# Fitting a minibinder to a STAS/SEC14 domain

A tryptophan sits in a loop of this STAS/SEC14 domain-containing protein, beside helices lined with leucines and phenylalanines. A 66-residue minibinder lays two helices across this site.

Target sequence: MITHKILTDEAVVVVIPNGPLTETDFVQLTADVDAWLATHQSLNGLLIYTKTFPGWEDFDGLLEHIKFVKDHHQKIGKVALVSDSKLATIAPRLAKHFIEAQIKTFGYDHYGSALAWLDS

Starting binder: SEERRRRRREKRELADDIFDAANYAKYVLEEEAGEFSREDQAMLAHMRRIFLGGVAKIERELAEEQ

Predicted starting complex, target first:
Amino acid sequence: MITHKILTDEAVVVVIPNGPLTETDFVQLTADVDAWLATHQSLNGLLIYTKTFPGWEDFDGLLEHIKFVKDHHQKIGKVALVSDSKLATIAPRLAKHFIEAQIKTFGYDHYGSALAWLDS
Amino acid sequence: SEERRRRRREKRELADDIFDAANYAKYVLEEEAGEFSREDQAMLAHMRRIFLGGVAKIERELAEEQ
């Protein structure tokens, strides 16, 4: 389960997981990102804001997550993972074959630094 | 058709990529587990089970399309 918001001035999608990620979560996220891209050329980035690594509910959730990344990697230049979970530090290695965006990890209390990095 | 061949190739590549992720998760759990909390270890093990189940699912789908 996720909530998300597009910060209009920053052109950043903020994603806040509330539990294991599902296929429906990514279908809804995709709909809103695609609506933004229909009137804008790109996003500066994606900010994932989570204390702990949420994981996926099942394989359908993982598959839709991978599809989202592949479909949008050229329109989203950077991904900031704002989390205290040490699993975030190995996420690039776990997904190296299907992630082409720049990925950077920030501590949970460094949301502002993450936004600044996405804007740079 | 050319589109069907491309989609089958992409499925095989996806399965290979997920299997590589499962192998890396296995490596971390076996060789670097002490670097992670018990909760993170459990999550990584859960993720690995999803990866392997997904690889098996894709491979079954490719075989059924023969």
């Amino acid at each position: 389960m996720i909530t998300h918001k597009i910060l209009t001035d920053e052109a950043v999608v903020v994603v806040i997981p509330n539990g294991p990620l599902t296929e429906t979560d990514f279908v809804q996220l995709t709909a809103d990102v695609d609506a933004w891209l229909a009137t804008h050329q790109s996003l500066n980035g994606l900010l994932i804001y989570t204390k702990t690594f949420p994981g996926w509910e099942d394989f359908d959730g993982l598959l839709e997550h991978i599809k989202f990344v592949k479909d949008h990697h050229q329109k989203i230049g950077k991904v900031a993972l704002v989390s205290d979970s040490k699993l975030a530090t190995i996420a690039p290695r776990l997904a190296k074959h299907f992630i082409e965006a720049q990925i950077k990890t920030f501590g949970y209390d460094h949301y502002g630094s993450a936004l600044a990095w996405l804007d740079s | 058709s050319e589109e069907r061949r491309r989609r089958r190739r992409e499925k095989r590549e996806l399965a290979d990529d997920i299997f590589d992720a499962a192998n890396y998760a296995k490596y971390v759990l076996e060789e670097e587990a002490g670097e992670f909390s018990r909760e993170d270890q459990a999550m990584l093990a859960h993720m690995r089970r999803i990866f392997l189940g997904g690889v098996a699912k894709i491979e079954r789908e490719l075989a059924e399309e023969q």

All structures and effects described here come from a predictive model, and real binding may differ. Every edit is made to the binder, and each variant is compared with the template, the best design so far.

## Around the target's His97, Phe59 and Trp56

What does D17N do in the first helix?

Prediction: It comes out about level. Binder Asp17 rests against target His97 and Phe98. Asparagine keeps both and adds a hydrogen bond to the His97 backbone, but binder Asp40 loses its bond to target Ser85. The template stays.

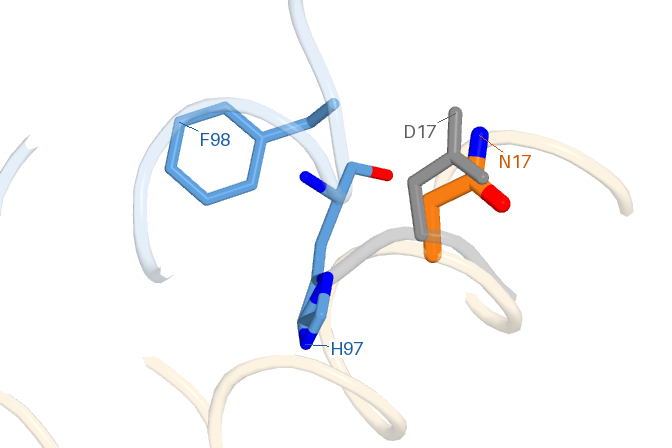
D17N beside target His97 and Phe98, with the old side chain gray, the new one orange and target residues blue. Only one of the repeated predictions is pictured each time, with dashes for its possible hydrogen bonds; some don't hold up in repeat predictions, and the text doesn't count them.

How does I58Y fare in the second helix?

Prediction: The variant ties with the template and is not kept. Isoleucine touches target Phe59, and the longer tyrosine also reaches Leu63, while binder Glu10 forms a salt bridge with target Lys70. Extra contacts alone bring no advantage here.

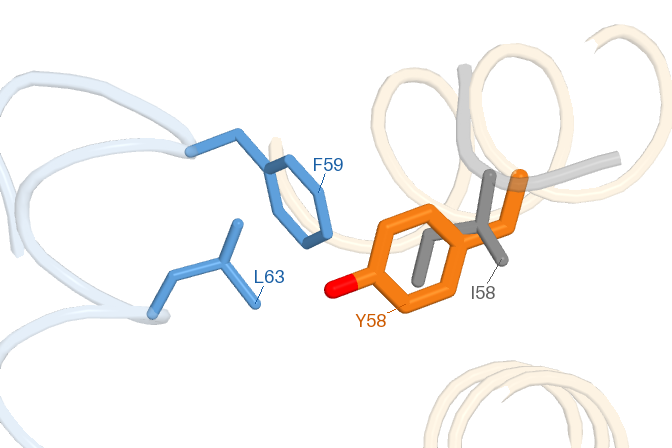
I58Y with target Phe59 and Leu63.

What follows from G54A, one turn earlier?

Prediction: It comes out ahead and becomes the template. Glycine only grazes target Phe59, whereas alanine's methyl group meets target Leu63. It probably fills a small hydrophobic gap, and may also steady the helix.

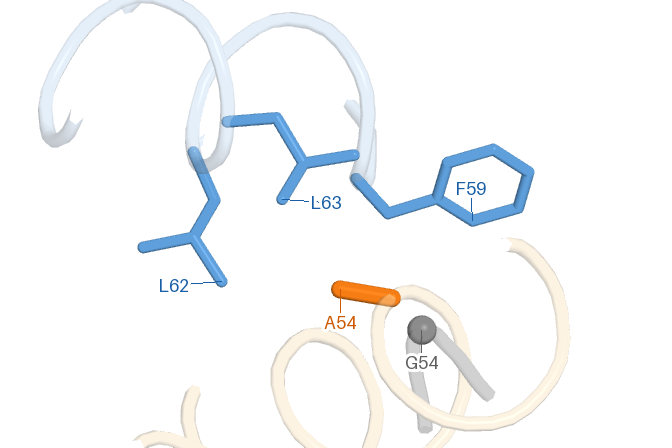
G54A among target Phe59, Leu62 and Leu63.

How does H46R fare beside the target's loop?

Prediction: This variant falls far behind. Histidine hydrogen-bonds to the backbone of target Trp56, and arginine bonds to the backbones of both Trp56 and Glu57. Yet binder Asp20 loses its bond to target His97, and binder Tyr24 and Val28 leave target Ile90. Accommodating the long side chain may shift the first helix.

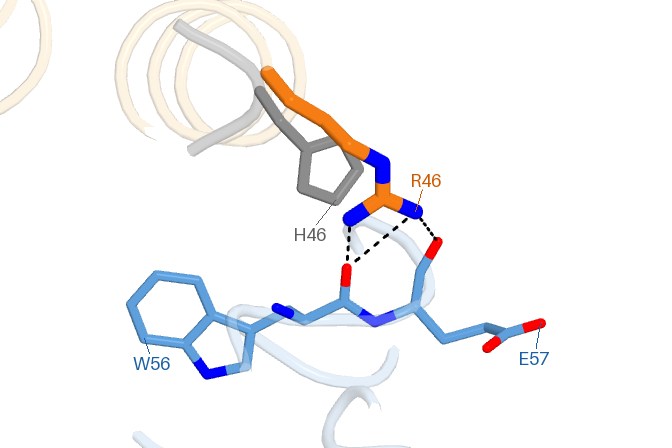
H46R next to target Trp56 and Glu57.

What does D17N do now that the binder carries Ala54?

Prediction: This time it comes out behind. Asparagine again bonds to the backbone of target His97, but it gives up Phe98, and binder Asp20 loses its own bond to His97. An edit's effect can depend on the template that receives it.

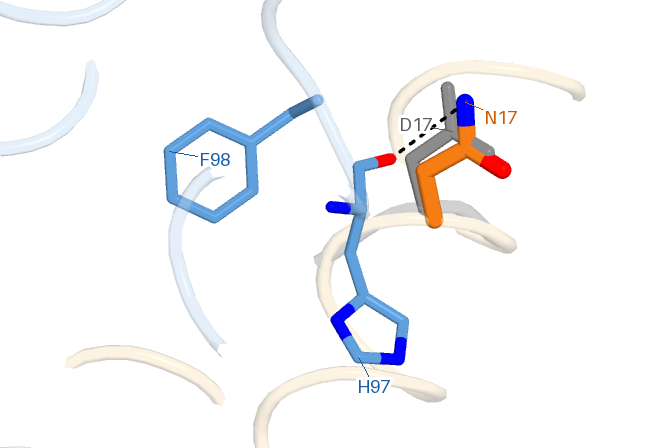
D17N with target His97 and Phe98.

## The hydrophobic face around the target's Leu94

What happens with A25L, in the middle of the first helix?

Prediction: The variant moves ahead and is the new template. Alanine hardly reaches target Leu94, while leucine settles against it. Binder Ala21 also meets target His97 and Phe98, although some contacts go, including the bond from binder Asp20 to His97. Better hydrophobic filling seems to outweigh those losses.

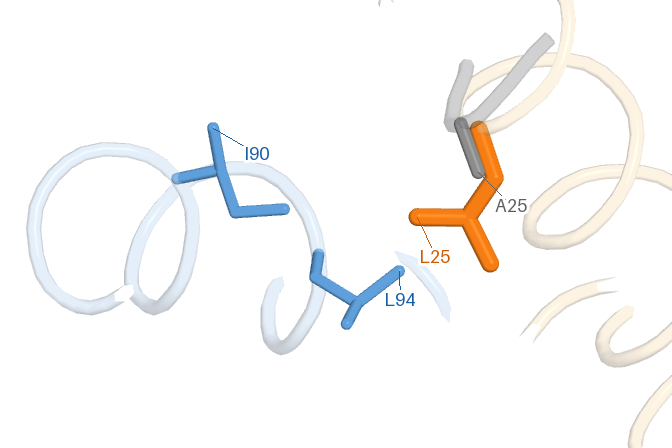
A25L near target Ile90 and Leu94.

And L25F, at the same position?

Prediction: It lands far behind. Phenylalanine keeps target Leu94 and adds Ile90, but neighbouring binder Tyr24 loses Leu94. The space appears to suit a flexible, medium-sized side chain better than a rigid ring, so Leu25 stays.

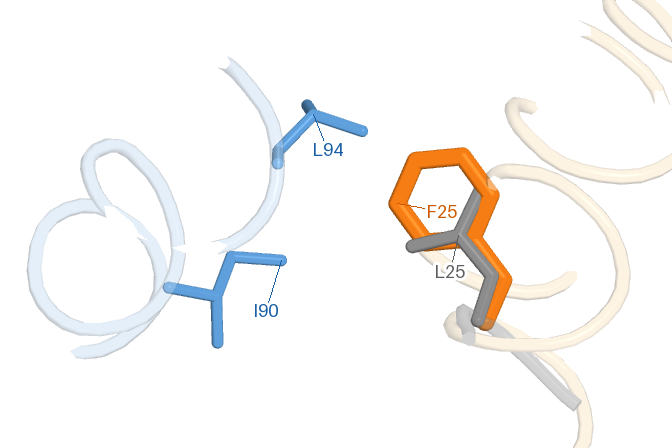
L25F with target Ile90 and Leu94.

What does G53A bring to the second helix?

Prediction: It comes out behind the template. Glycine scarcely touches target Phe59, alanine makes proper contact, and nothing else changes. The contacts do not explain the setback, but the gain at binder position 54 evidently does not extend to every glycine.

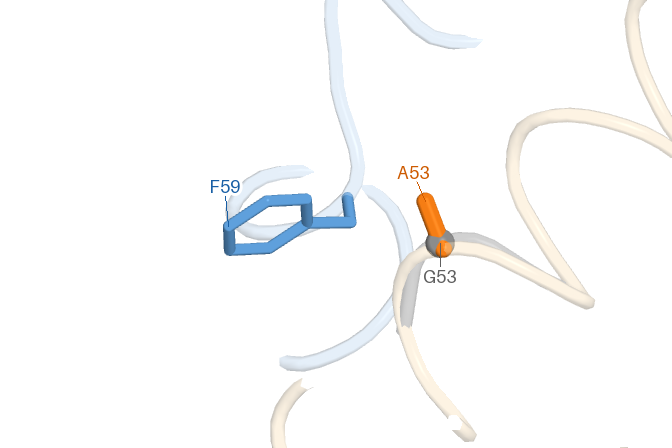
G53A beside target Phe59.

How does I18F compare?

Prediction: The template stays ahead of it. Isoleucine lies against target Ile66 and Phe98, and phenylalanine adds Leu63. Along the second helix, however, binder His46, Met47 and Ile50 lose their contacts with the target's Trp56 backbone, Phe53 and Asp58, respectively. The ring may lever that helix away from the loop.

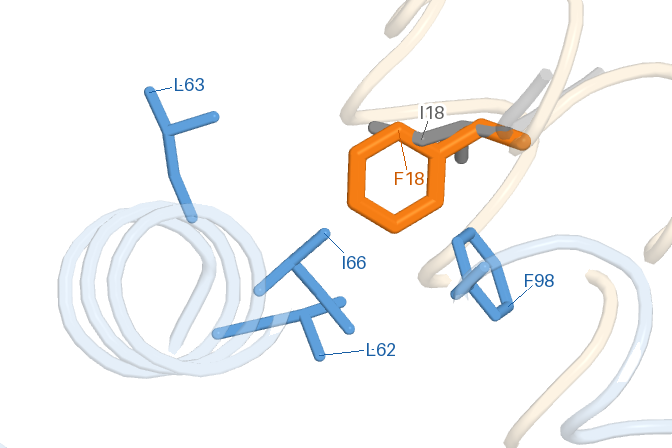
I18F among target Leu62, Leu63, Ile66 and Phe98.

## The target's Trp56 loop and Arg93

What is the effect of M47R?

Prediction: It drops far behind, and the model cannot place the binder reliably. Methionine nestles against target Phe53 and Trp56. A charged group would probably lose its surrounding water here without finding a suitable partner.

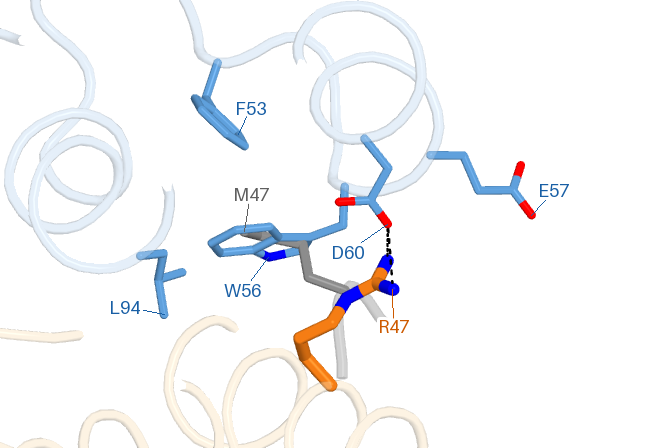
M47R with target Phe53, Trp56, Glu57, Asp60 and Leu94.

What does Y24R/H46N/F51M do across both helices?

Prediction: The combination comes out ahead and becomes the template. Binder Tyr24 covered target Ile90, Arg93 and Leu94; arginine keeps Leu94 but brings a like charge near Arg93. Binder Asn46 only brushes target Trp56, without histidine's hydrogen bond. Binder Met51 keeps target Trp56 and Leu62, giving up phenylalanine's reach to Leu94 and Phe98.

Meanwhile, binder Asp17 and Asp20 regain target His97, and binder Val28 meets target Ile90. Removing rings may let the helices settle more comfortably, but no single edit can be credited.

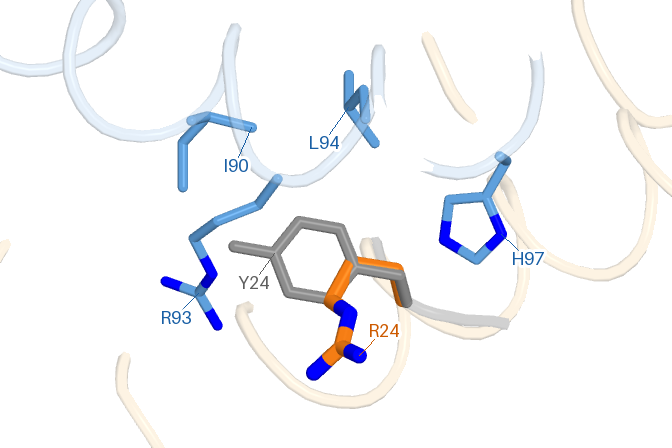
Y24R with target Ile90, Arg93, Leu94 and His97.

Where does I18Q/D20S/I50F stand?

Prediction: It trails far behind, with no dependable binding arrangement. In the template, binder Ile18 meets target Ile66 and Phe98, binder Asp20 meets target His97, and binder Ile50 spans target Trp56, Asp58, Phe59 and Leu62. A polar glutamine in a greasy patch or a crowding ring could be responsible, but the edits cannot be separated.

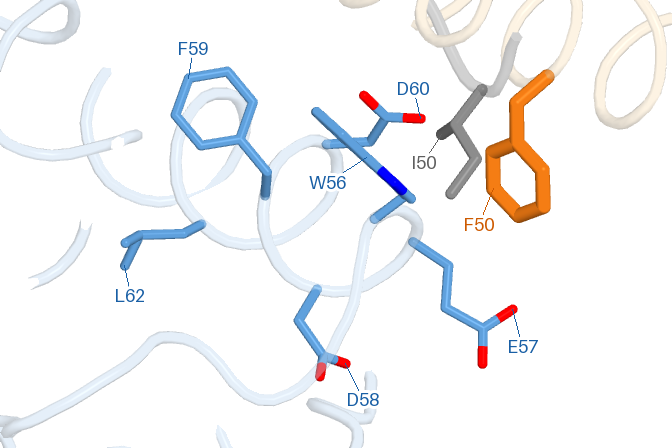
I50F beside the target's Trp56 to Asp60 stretch and Leu62.

How does L25A/M51F/A54G fare, restoring three starting residues?

Prediction: This variant comes out far behind. Binder Ala25 keeps only a faint touch on target Leu94, and binder Gly54 loses target Leu63, while binder Phe51 adds target Phe98. Binder Ile18 also slips from target Ile66 to Phe59. The result fits the earlier gains from Leu25 and Ala54, though it does not isolate position 51.

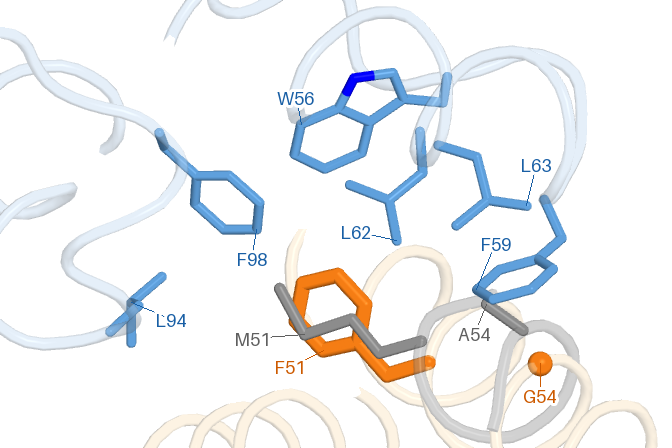
M51F and A54G with target Trp56, Phe59, Leu62, Leu63, Leu94 and Phe98.

## From the target's Leu87 across to His97

What does D40T do near the start of the second helix?

Prediction: It falls well behind, by a large margin. Both side chains touch target Leu87, but binder Val28, Phe36 and Met43 lose target Ile90, Leu87 and Phe53, respectively. Threonine branches close to the backbone and may disturb how this end of the helix sits.

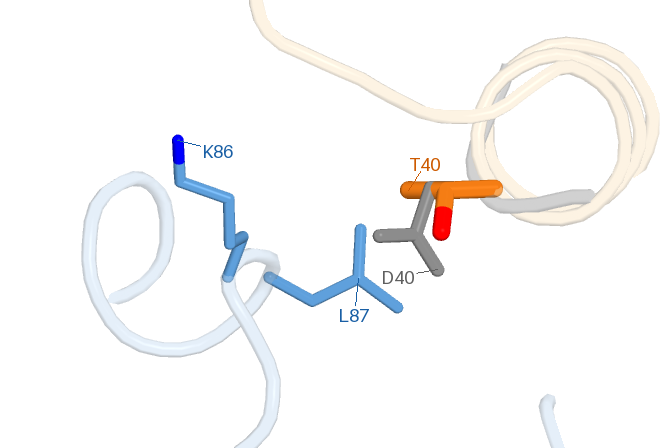
D40T near target Lys86 and Leu87.

What about M47E, which introduces a negative charge?

Prediction: Glutamate leaves the variant far behind, without a trustworthy fit to the target. Since arginine fares similarly, charge of either sign seems a poor substitute for methionine's nonpolar contact with target Phe53 and Trp56.

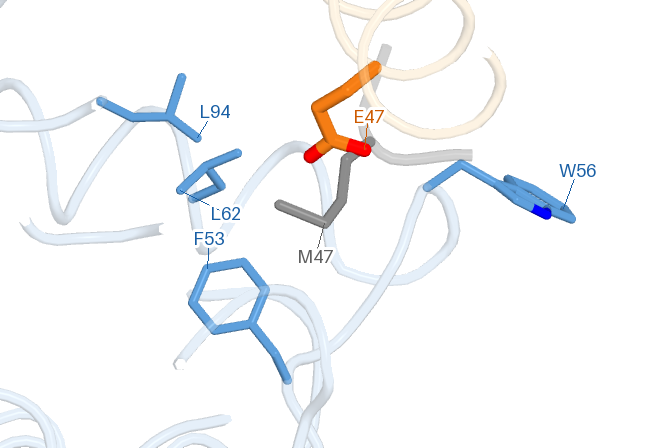
M47E with target Phe53, Trp56, Leu62 and Leu94.

How does D20E compare?

Prediction: The two designs are about even, and the template stays. Aspartate and glutamate both lean on target His97, with no changes elsewhere. This position appears to have room for either acid.

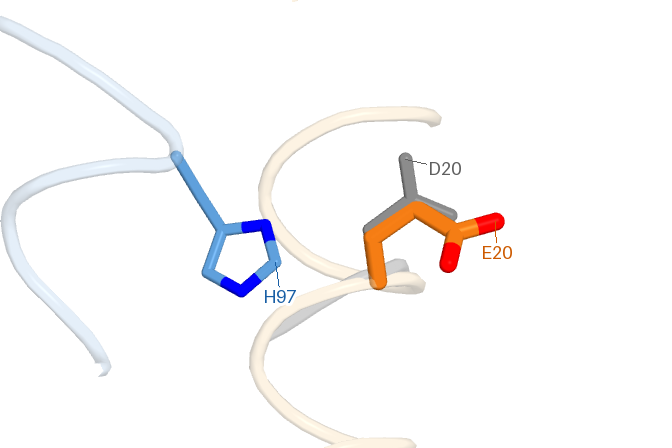
D20E beside target His97.

What comes of R24K/E32T/A54V?

Prediction: The template stays far ahead, and the variant's placement is uncertain. Lysine retains the positive charge near target Arg93, while threonine removes the acid that forms a salt bridge with it. Valine adds bulk where binder Ala54 meets target Leu63. Unbalanced charge or crowding is plausible, but neither is tested alone.

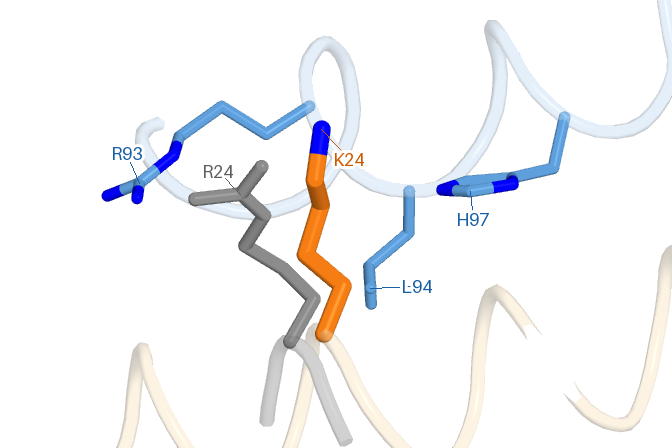
R24K with target Arg93, Leu94 and His97.

And L25N/E32I/M47S?

Prediction: It comes out far behind, with no convincing complex. Smaller polar residues replace binder Leu25, which meets target Leu94, and binder Met47, which meets target Phe53 and Trp56. Isoleucine cannot form binder Glu32's salt bridge with target Arg93. Any of these changes could contribute.

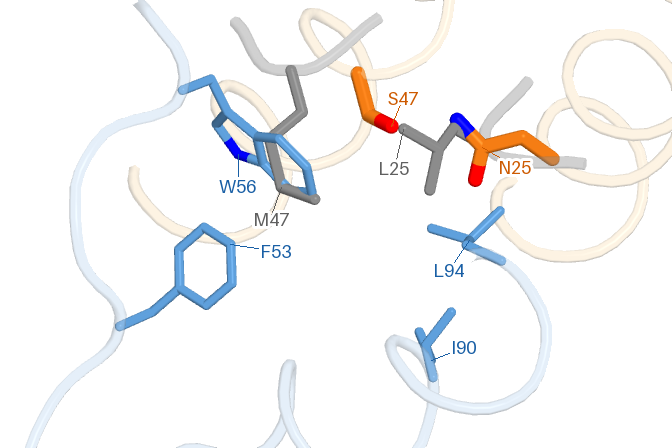
M47S and L25N with target Phe53, Trp56, Ile90 and Leu94.

What does R24F/E35D/A54S do?

Prediction: This variant sits far behind the template. Binder Phe24 removes the like-charge pairing and spreads over target Ile90, Arg93, Leu94 and His97, but binder Asp17 and Asp20 lose His97. Either acid at binder position 35 only skims target Lys86, and binder Ser54 still meets target Leu63. The ring may displace its neighbours, or serine's hydroxyl may suit that nonpolar spot poorly; the cause remains open.

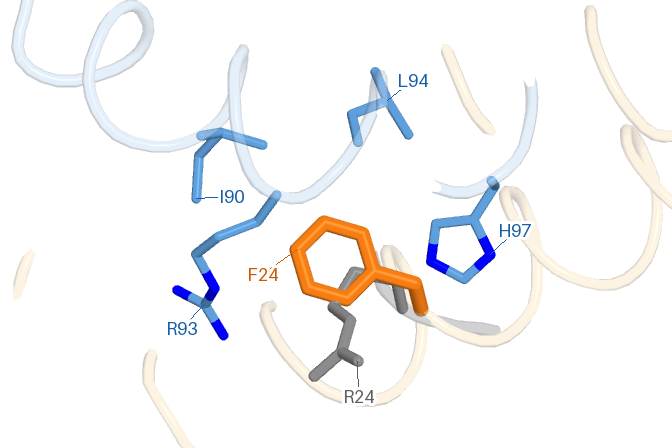
R24F with target Ile90, Arg93, Leu94 and His97.

## What this target wants

The best design carries Y24R/A25L/H46N/F51M/G54A. It comes out far ahead of the starting binder in the prediction, and its interface is modelled with confidence.

Final binder: SEERRRRRREKRELADDIFDAANRLKYVLEEEAGEFSREDQAMLANMRRIMLGAVAKIERELAEEQ

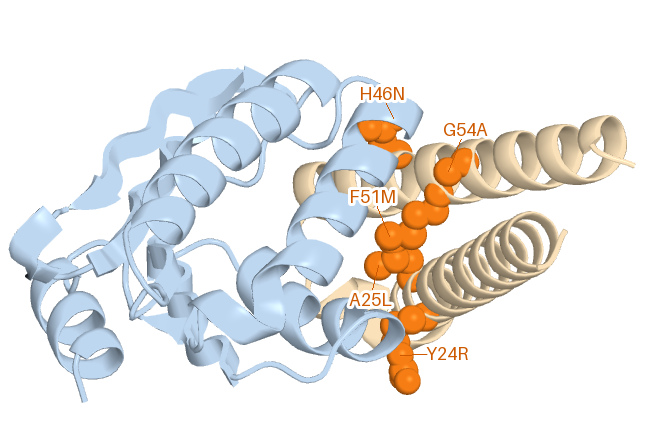
The final complex, with the target pale blue, the binder pale orange and side chains that differ from the start as orange spheres.

The predictions favor a hydrophobic centre with closely matched side-chain sizes. On the second helix, binder Met43, Met47, Ile50 and Met51 cover the target's loop from Phe53 to Trp56 and neighbouring Phe59 and Leu62, with position 47 needing to stay uncharged. Binder position 54 does best with a small alanine against target Leu63. On the first helix, they favor aliphatic side chains: Leu25 against target Leu94, and Ile18 against target Ile66 and Phe98.

At one end, binder Val28, Phe36, Asp40 and Leu44 cover target Leu87 and Ile90, and binder Glu32 pairs with target Arg93. At the other, binder Asp17, Ala21 and either acid at position 20 flank target His97. Binder Arg24, Asn46 and Met51 are supported only as a set.

The changes to avoid, according to the predictions, are phenylalanine at binder positions 18 or 25, charge at 47, arginine at 46, threonine at 40 and alanine at 53. An added contact or hydrogen bond is best judged by what happens to the rest of the interface.